# Shaping a minibinder against a bacterial DHFR domain

The target is a bacterial protein containing a dihydrofolate reductase (DHFR) domain. The binder is a helical minibinder of 65 residues.

Target sequence: MERPKIIAIAACSIDGFIARADDELISWSSKEDKRLFAEETRKARVVIMGSRTFQTLPRPLDSRLNIILTSHTQDCTDIPGQLEFINLLPEQVAHELGRRNFQTAFVCGGARTYTEFLKMQLLDELWLTVEPVIFGKGIAIFNETVYGVANRLIDTRQLNRDTVHLRYQVLYGQH

Starting binder: EEKAALRYMLKLAIKEFQKEEGFPGTSEEAVRKFRKWAKKKGLQNALQMTEEEILAVMKKIKEEQ

The two are predicted to dock like this:
């Protein structure tokens, strides 16, 4: 019973921001990025996100188990097979998904959720779509100080004339 | 079931709105202000709700207080 491979997936500006401000969580990425997101997350059949990110969706993502990380589970209504509200640490979520035989899971935001998984050394890969915009200022994908975590490029794809998709293997240090 | 989960997320959004903007009422004006605020915040879940659904949740929040 091994935990799934955990992939952080995000779209970012050329200068590394996933949103212009904390109160601008509206999806702004290209249609090609949205298609890739849907196709790949459907293959995994499970997505993990924070409650604020979930609020930016009109409804749970179809054809996938939506795991919503929140401290307020007592008033939540799960939908079996579609939607679960969970107050667990990332390691516990990963263990539970392994118990359920998921092979791959995507972390879909926001910055706090990406950061928590990275700090626990649970992100195996980082998939980034770089959209052809500069924000100058905004919300970084990781919202706390982390020491230089190395990555190895494992794939690149051009999604349209001006949009590149990058896949990195996350390399945790020898300590 | 899906509606119940979405109403819970709506409740959280309304509580945030009331705290930030100081509009604890249950009027049609409060609903319109909430929708404008939710649009600025990109809260598509809340924007899928009808004014009647939003008002109903506002009333329940007031009753719990």
């Amino acid at each position: 019973m091994e935990r799934p491979k955990i992939i952080a997936i995000a779209a970012c500006s050329i200068d590394g921001f996933i949103a212009r401000a904390d109160d601008e969580l509206i999806s702004w990425s290209s249609k090609e990025d949205k298609r890739l997101f849907a196709e790949e997350t459907r293959k995994a059949r499970v997505v993990i996100m924070g409650s604020r990110t979930f609020q930016t969706l009109p409804r749970p993502l179809d054809s996938r188990l939506n795991i919503i990380l929140t401290s307020h589970t007592q008033d939540c209504t799960d939908i079996p097979g579609q939607l679960e509200f969970i107050n667990l640490l990332p390691e516990q979520v990963a263990h539970e998904l392994g118990r359920r035989n998921f092979q791959t899971a995507f972390v879909c935001g926001g910055a706090r959720t990406y950061t928590e998984f990275l700090k626990m050394q649970l992100l195996d890969e980082l998939w980034l779509t770089v959209e052809p915009v500069i924000f100058g200022k905004g919300i970084a994908i990781f919202n706390e100080t982390v020491y230089g975590v190395a990555n190895r490029l494992i794939d690149t794809r051009q999604l349209n004339r001006d949009t590149v998709h990058l896949r990195y293997q996350v390399l945790y240090g020898q300590h | 079931e899906e509606k119940a989960a979405l109403r819970y997320m709506l409740k959280l959004a309304i509580k945030e709105f009331q705290k930030e903007e100081g509009f604890p009422g249950t009027s049609e004006e409060a609903v319109r202000k909430f929708r404008k605020w939710a649009k600025k915040k990109g809260l598509q879940n809340a924007l899928q709700m009808t004014e009647e659904e939003i008002l109903a949740v506002m009333k329940k929040i007031k009753e719990e207080q």

The site of interest centers on a target helix carrying R52, F54, Q55 and T56, and the loop after it, from L57 to P60. Nearby lie the target's D23 and L25, a stretch from H72 to I79, and the strand residues L83 and F85.

None of these binders has been made or assayed, so every structure and binding effect here is a prediction. Mutations always refer to the binder, and each mutant is built on the running best and compared with it. At first that is the starting binder, which has no reliable pose on the target.

## 1. What does E2K + E16K + N45D do?

Result: The mutant ranks lower and is set aside. Two acidic residues in the first helix become lysines, while an amide in the third becomes an acid. Neither version docks convincingly, so contacts cannot explain the difference.

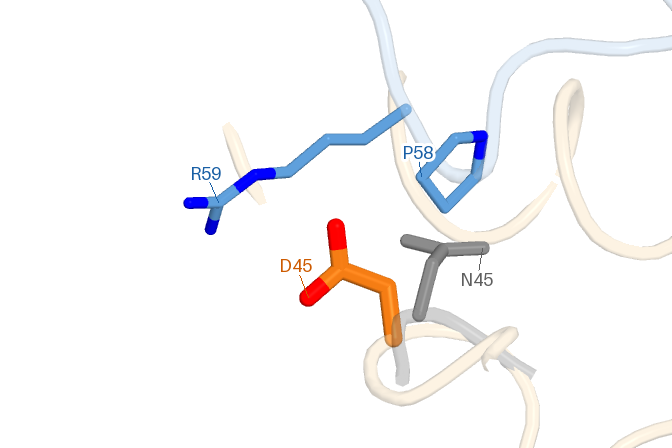
N45D near target P58 and R59, with the old binder laid onto the new pose; in close-ups the old side chain is gray, the new one orange and the target's residues blue. Here and below, any dashes link polar atoms that lie close in one sampled model; the text goes by what most predictions agree on, which may be fewer bonds.

## 2. How does Q44V + Q48E fare?

Result: The pair is expected to reduce affinity. The third helix trades two glutamines for a branched hydrophobic residue and an acid. The binder still finds no dependable placement, and the cause of the drop is unclear.

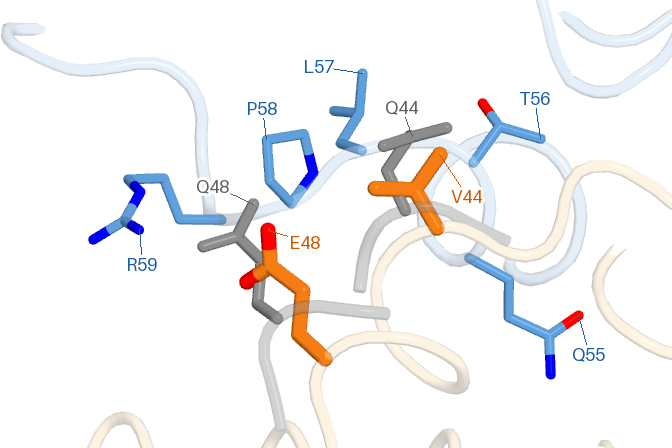
Q44V and Q48E beside target Q55 through R59.

## 3. What happens with K39E + K41R + Q48R?

Result: This is a predicted loss, and the starting binder remains the running best. The mutations reverse one charge in the second helix, preserve another, and add a positive charge to the third helix. Again there is no trustworthy interface to interpret.

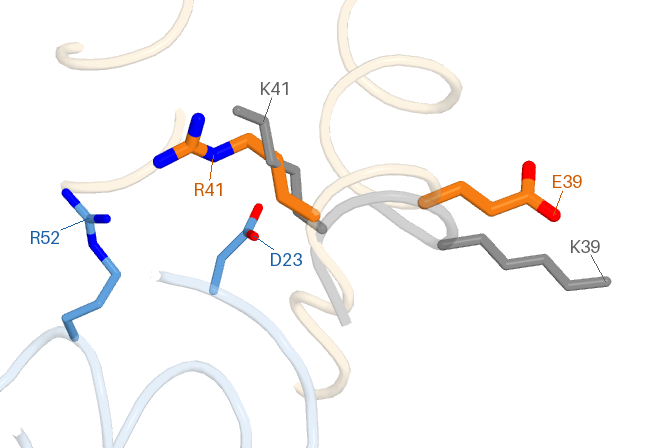
K41R and K39E with target D23 and R52.

## 4. What comes of E2Y + M9L + Q48V?

Result: A predicted gain makes this mutant the running best, and a credible pose emerges. In the binder's first helix, Y2 rests against target R59, P60 and I79. Binder L9 meets target F54 and Q55, with a backbone hydrogen bond to the latter. From the third helix, V48 leans on target P58.

All three side chains offer nonpolar surface, which plausibly suits a patch of prolines, isoleucine and phenylalanine. Their separate contributions are unknown.

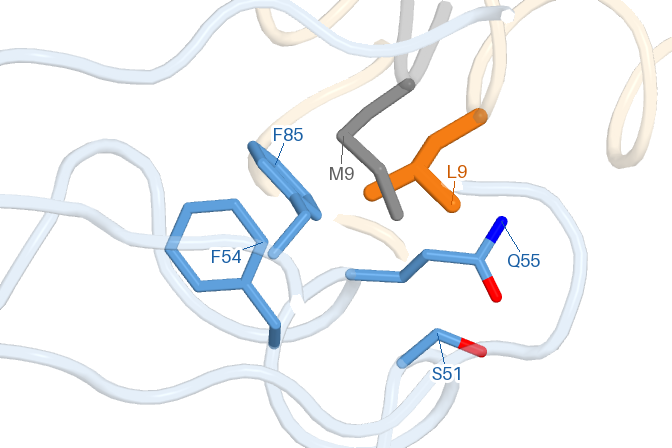
M9L among target S51, F54, Q55 and F85.

## 5. What is the effect of K41G + L43F + N45D?

Result: The combination is computed to be strongly unfavorable, and the pose becomes unreliable. In the running best, K41 at the end of the second helix only brushes the target's D23 loop, while L43, in the following binder loop, lies against target R52.

Binder N45, in the third helix, does more: it hydrogen bonds to the backbone of target F54, pairs backbone to backbone with Q55 and L57, and touches P58. Aspartate lacks asparagine's side-chain hydrogen bond donor, which may matter, although the other mutations could contribute.

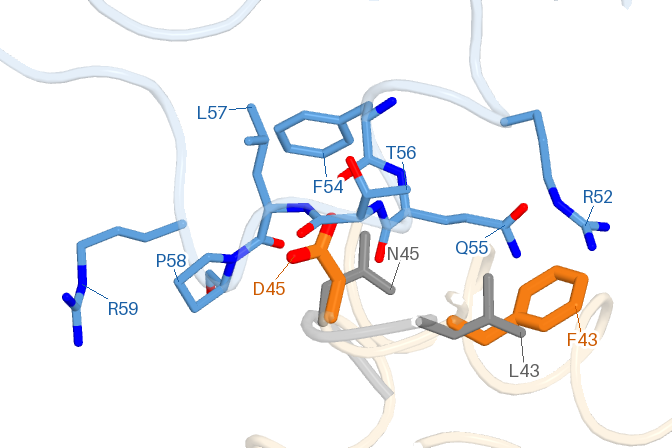
N45D and L43F laid onto the earlier design's pose, with target R52 and F54 through R59.

## 6. Where does Y8K + L43Q + N45S land?

Result: It ranks far lower, with no well-defined complex. Binder Y8, in the first helix, had hydrogen bonded to target H72 and covered H72, D75 and C76. Lysine cannot supply that flat face. Glutamine makes binder position 43 more polar, and serine at 45 may be too short to stand in for asparagine. Any of these could be responsible.

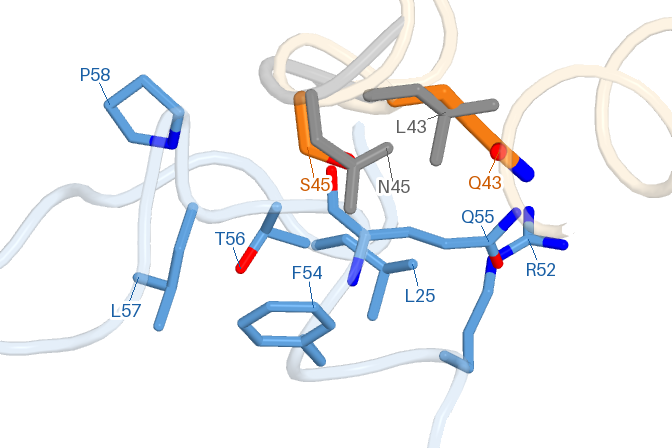
N45S and L43Q laid onto the earlier design's pose, near target L25, R52 and F54 through P58.

## 7. What does Y2L + K41I + Q44H change?

Result: These mutations are predicted to be very harmful, leaving the docking uncertain. Leucine removes the binder ring that lay on target R59, P60 and I79, and isoleucine removes the charge at binder position 41. Histidine replaces Q44, which had nestled against target T56, L57 and P58 with its backbone bonded to Q55. Hydrophobicity alone may be insufficient at position 2, but this mutant does not isolate that effect.

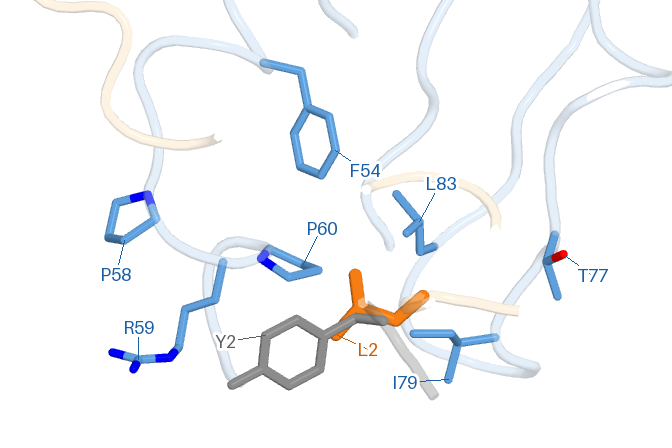
Y2L laid onto the earlier design's pose, with target F54, P58, R59, P60, I79 and L83.

## 8. How does K41N + Q44Y compare?

Result: The pair is expected to reduce affinity sharply, and no firm pose survives. Binder position 41 loses length and charge beside the target's D23 loop. Position 44 takes on a bulky ring where glutamine had fitted against target T56 through P58. Crowding there is one possible explanation.

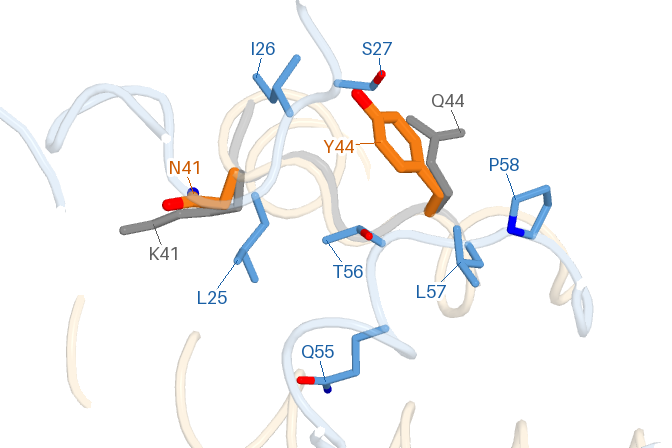
Q44Y and K41N laid onto the earlier design's pose, near target L25 through S27 and Q55 through P58.

## 9. What follows from L6I + Y8F + L43Y?

Result: The set is computed to be favorable and becomes the running best. In the first helix, I6 keeps leucine's contact with target F54. Binder F8 gives up the hydrogen bond to target H72 but still covers H72, D75 and C76, suggesting that the hydroxyl is dispensable.

Where binder L43 simply lay against target R52, Y43 hydrogen bonds to it and reaches L25 and Q55. Tyrosine's ring and polar tip seem suited to this mixed surface. Binder Y2 also picks up target F54 and L83, so the benefit may be spread out.

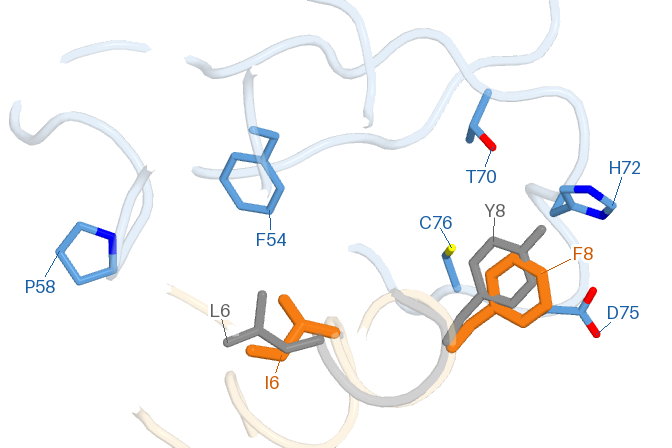
Y8F and L6I with target F54, P58, T70, H72, D75 and C76.

## 10. What does A5M + K41P do?

Result: The predicted loss is large, and the binder's placement is no longer clear. A5, in the first helix, had sat against target T77 and I79, where methionine may not fit. In the running best, binder K41 forms a salt bridge with target D23 and a backbone hydrogen bond with L25. Proline has neither the charge nor a backbone NH, and it tends to disrupt helices.

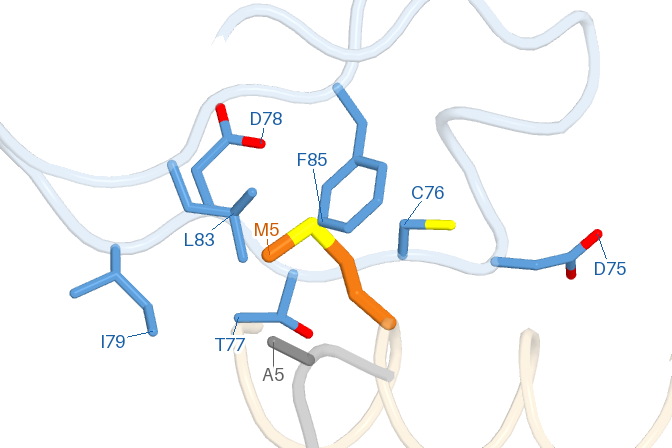
A5M laid onto the earlier design's pose, with target D75 through I79, L83 and F85.

## 11. How does Y2E + L9M + K11R fare?

Result: The mutant ranks lower, though it keeps a pose. All three positions are in the first helix. Binder Y2 had spanned target F54, P58, R59, P60, I79 and L83, with a hydrogen bond to the P58 backbone. Glutamate retains only P60 and I79, and binder I6 also loses touch with F54.

Binder M9 keeps leucine's contacts and adds target S51, while position 11 makes no lasting contact either way. The missing tyrosine is therefore the likeliest cause.

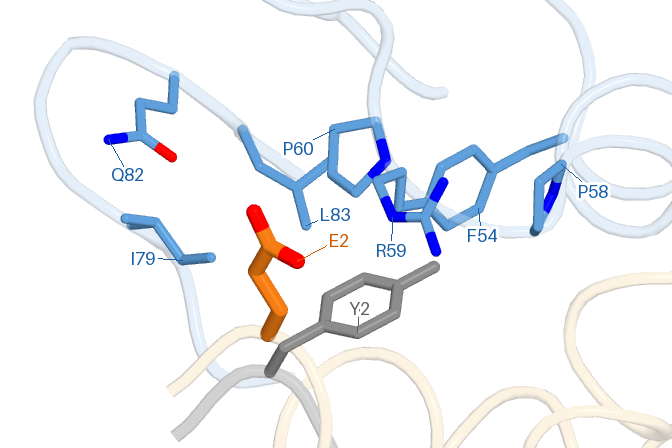
Y2E with target F54, P58, R59, P60, I79 and L83.

## 12. What happens with Q44S + N45R?

Result: A steep drop in affinity is expected, and the pose is in doubt. Both of these third-helix residues had made backbone hydrogen bonds to target Q55. Serine offers less surface to target T56 through P58, and arginine is probably too long to reproduce asparagine's bond to the target F54 backbone.

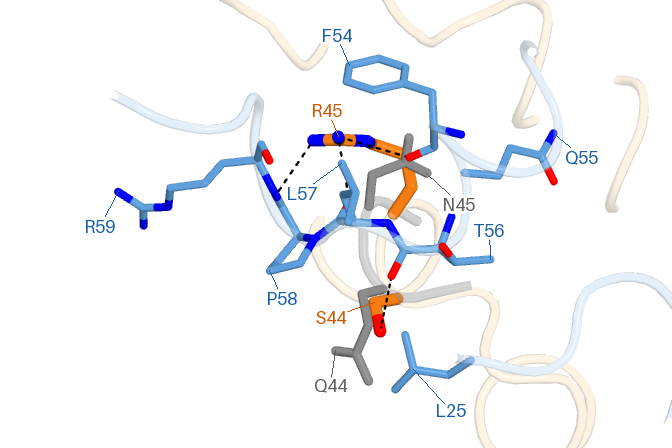
N45R and Q44S near target L25 and F54 through R59.

## 13. What is the effect of E16W + G42N?

Result: This pair is predicted to be harmful, with no convincing docked structure. Tryptophan removes the salt bridge between E16, in the binder's first helix, and target R52. Asparagine adds bulk in the binder loop, where G42 had only grazed target I26, Q55 and T56. Either change could account for the decline.

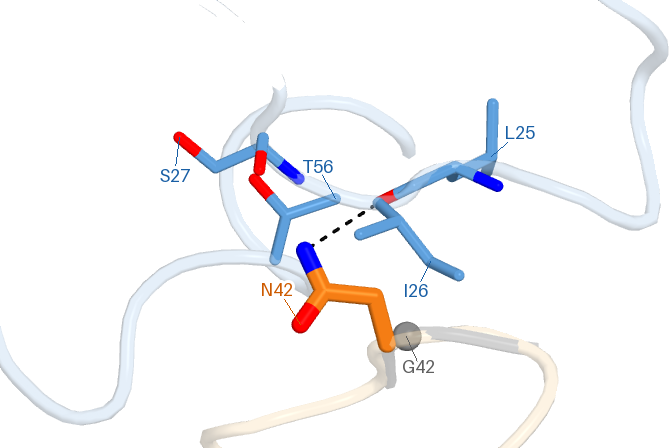
G42N beside target L25, I26, S27 and T56.

## 14. Where does E16L + Y43I land?

Result: It is computed to be unfavorable. Binder L16 makes no lasting contact, so the salt bridge to target R52 disappears. Binder I43 only skims target Q55, giving up tyrosine's hydrogen bond to R52 and its contact with L25. Binder L9 also stops packing against Q55. Removing both polar partners of the target arginine plausibly loosens this edge of the interface.

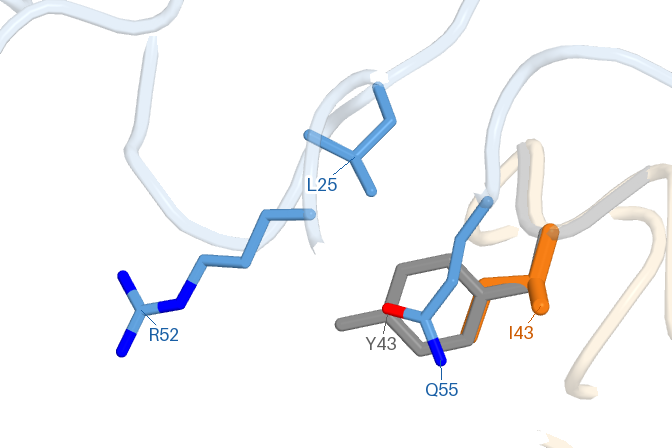
Y43I with target L25, R52 and Q55.

## 15. What comes of E1Q + A5I + I6V?

Result: The mutant ranks much lower and has no reliable binding position. The binder's terminal E1 had hardly reached target I79. Isoleucine enlarges binder A5 against target T77 and I79, while valine shortens the residue touching target F54. Together with A5M, this hints that position 5 has little spare room, although neither enlargement is tested alone.

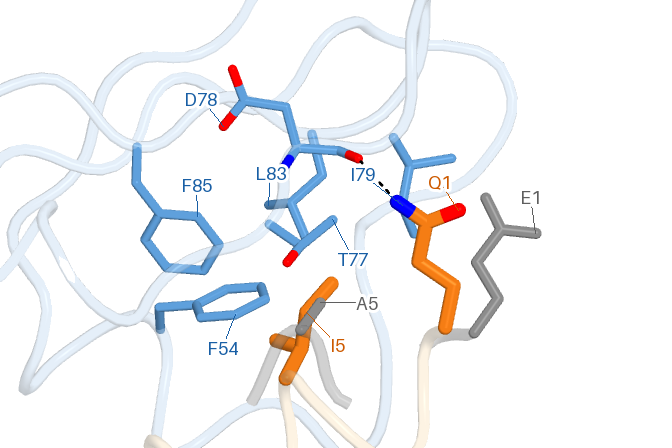
A5I and E1Q near target F54, T77 through I79, L83 and F85.

## 16. What does G42A + Q44L change?

Result: The pair is expected to enhance affinity and is carried forward as the running best. Binder A42 settles against target D23 and L25, where glycine offered no side chain. Binder L44 keeps the backbone bond to target Q55 and the contacts with T56 and P58, exchanging L57 for L25. Added nonpolar surface around the target's L25 is a reasonable explanation.

The neighbors adjust too. Binder K41 gains a backbone hydrogen bond to target R52, and Y43 now lies against that arginine instead of hydrogen bonding to it. Binder E16 loses its salt bridge, and N45 its backbone bond to target L57, so this design can evidently spare both.

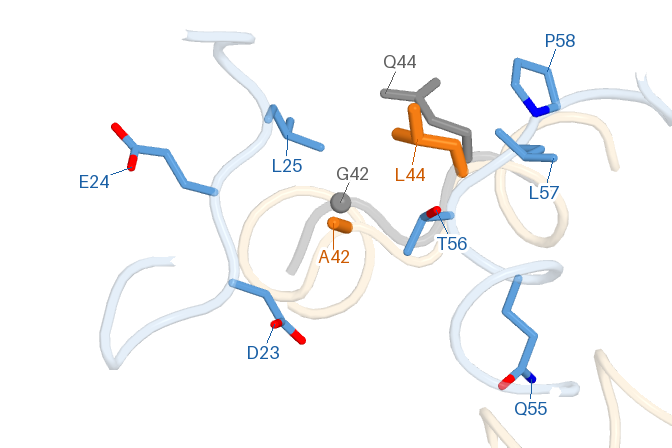
Q44L and G42A with target D23 through L25 and Q55 through P58.

## 17. How does K11R + M49F compare?

Result: These mutations are predicted to be helpful, and both are kept. Neither position 11, in the first helix, nor position 49, in a loop, holds steady contact with the target before or after. Binder A42 gains a backbone hydrogen bond to target R52. The effect may be indirect, and the contacts do not really explain it.

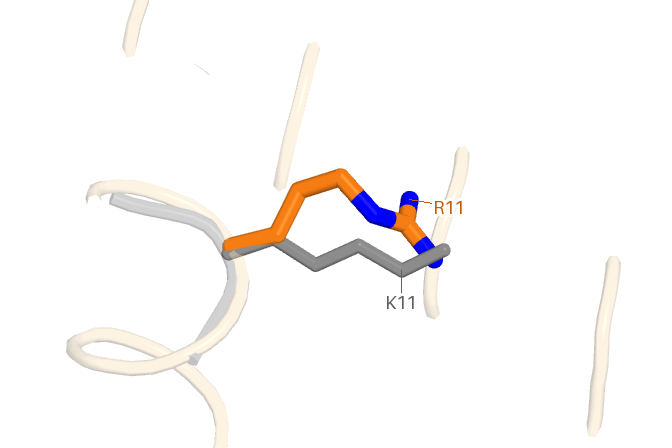
K11R, with no target residue close enough to be drawn.

## The overall best and the target's preferences

Mutant 17 is the overall best. It ranks far higher than the start and has a confidently predicted interface, carrying E2Y + L6I + Y8F + M9L + K11R + G42A + L43Y + Q44L + Q48V + M49F.

Final binder: EYKAAIRFLLRLAIKEFQKEEGFPGTSEEAVRKFRKWAKKKAYLNALVFTEEEILAVMKKIKEEQ

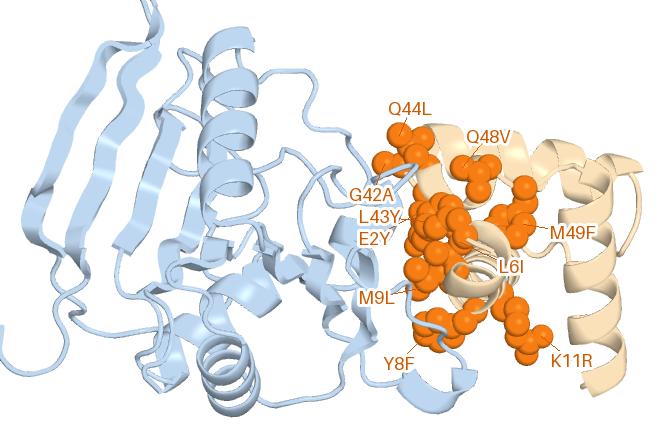
The whole final complex, with the target pale blue, the binder pale orange and side chains that differ from the start as orange spheres.

Two binder regions carry the modelled interface, though the roles of single residues are inferred from grouped mutations. In the first helix, the predictions favor tyrosine at 2, spread across the target's P58 to P60 loop and nearby hydrophobic residues. They also favor a small alanine at 5 against target T77 and I79, aliphatic residues at 6 and 9 on target F54, and an aromatic ring at 8 over target H72, D75 and C76.

In the second region, they favor lysine at 41 to pair with target D23, alanine at 42 and leucine at 44 against target L25, and tyrosine at 43 along target R52 and Q55. Asparagine at 45 bonds to the target's backbone, and valine at 48 covers target P58.

The predictions argue against replacing binder Y2, K41 or N45, enlarging A5, or putting a ring or a serine at position 44. Overall, they favor closely fitted nonpolar side chains around the target's F54, P58 and L25, supported by hydrogen bonds to its backbone at F54 and Q55.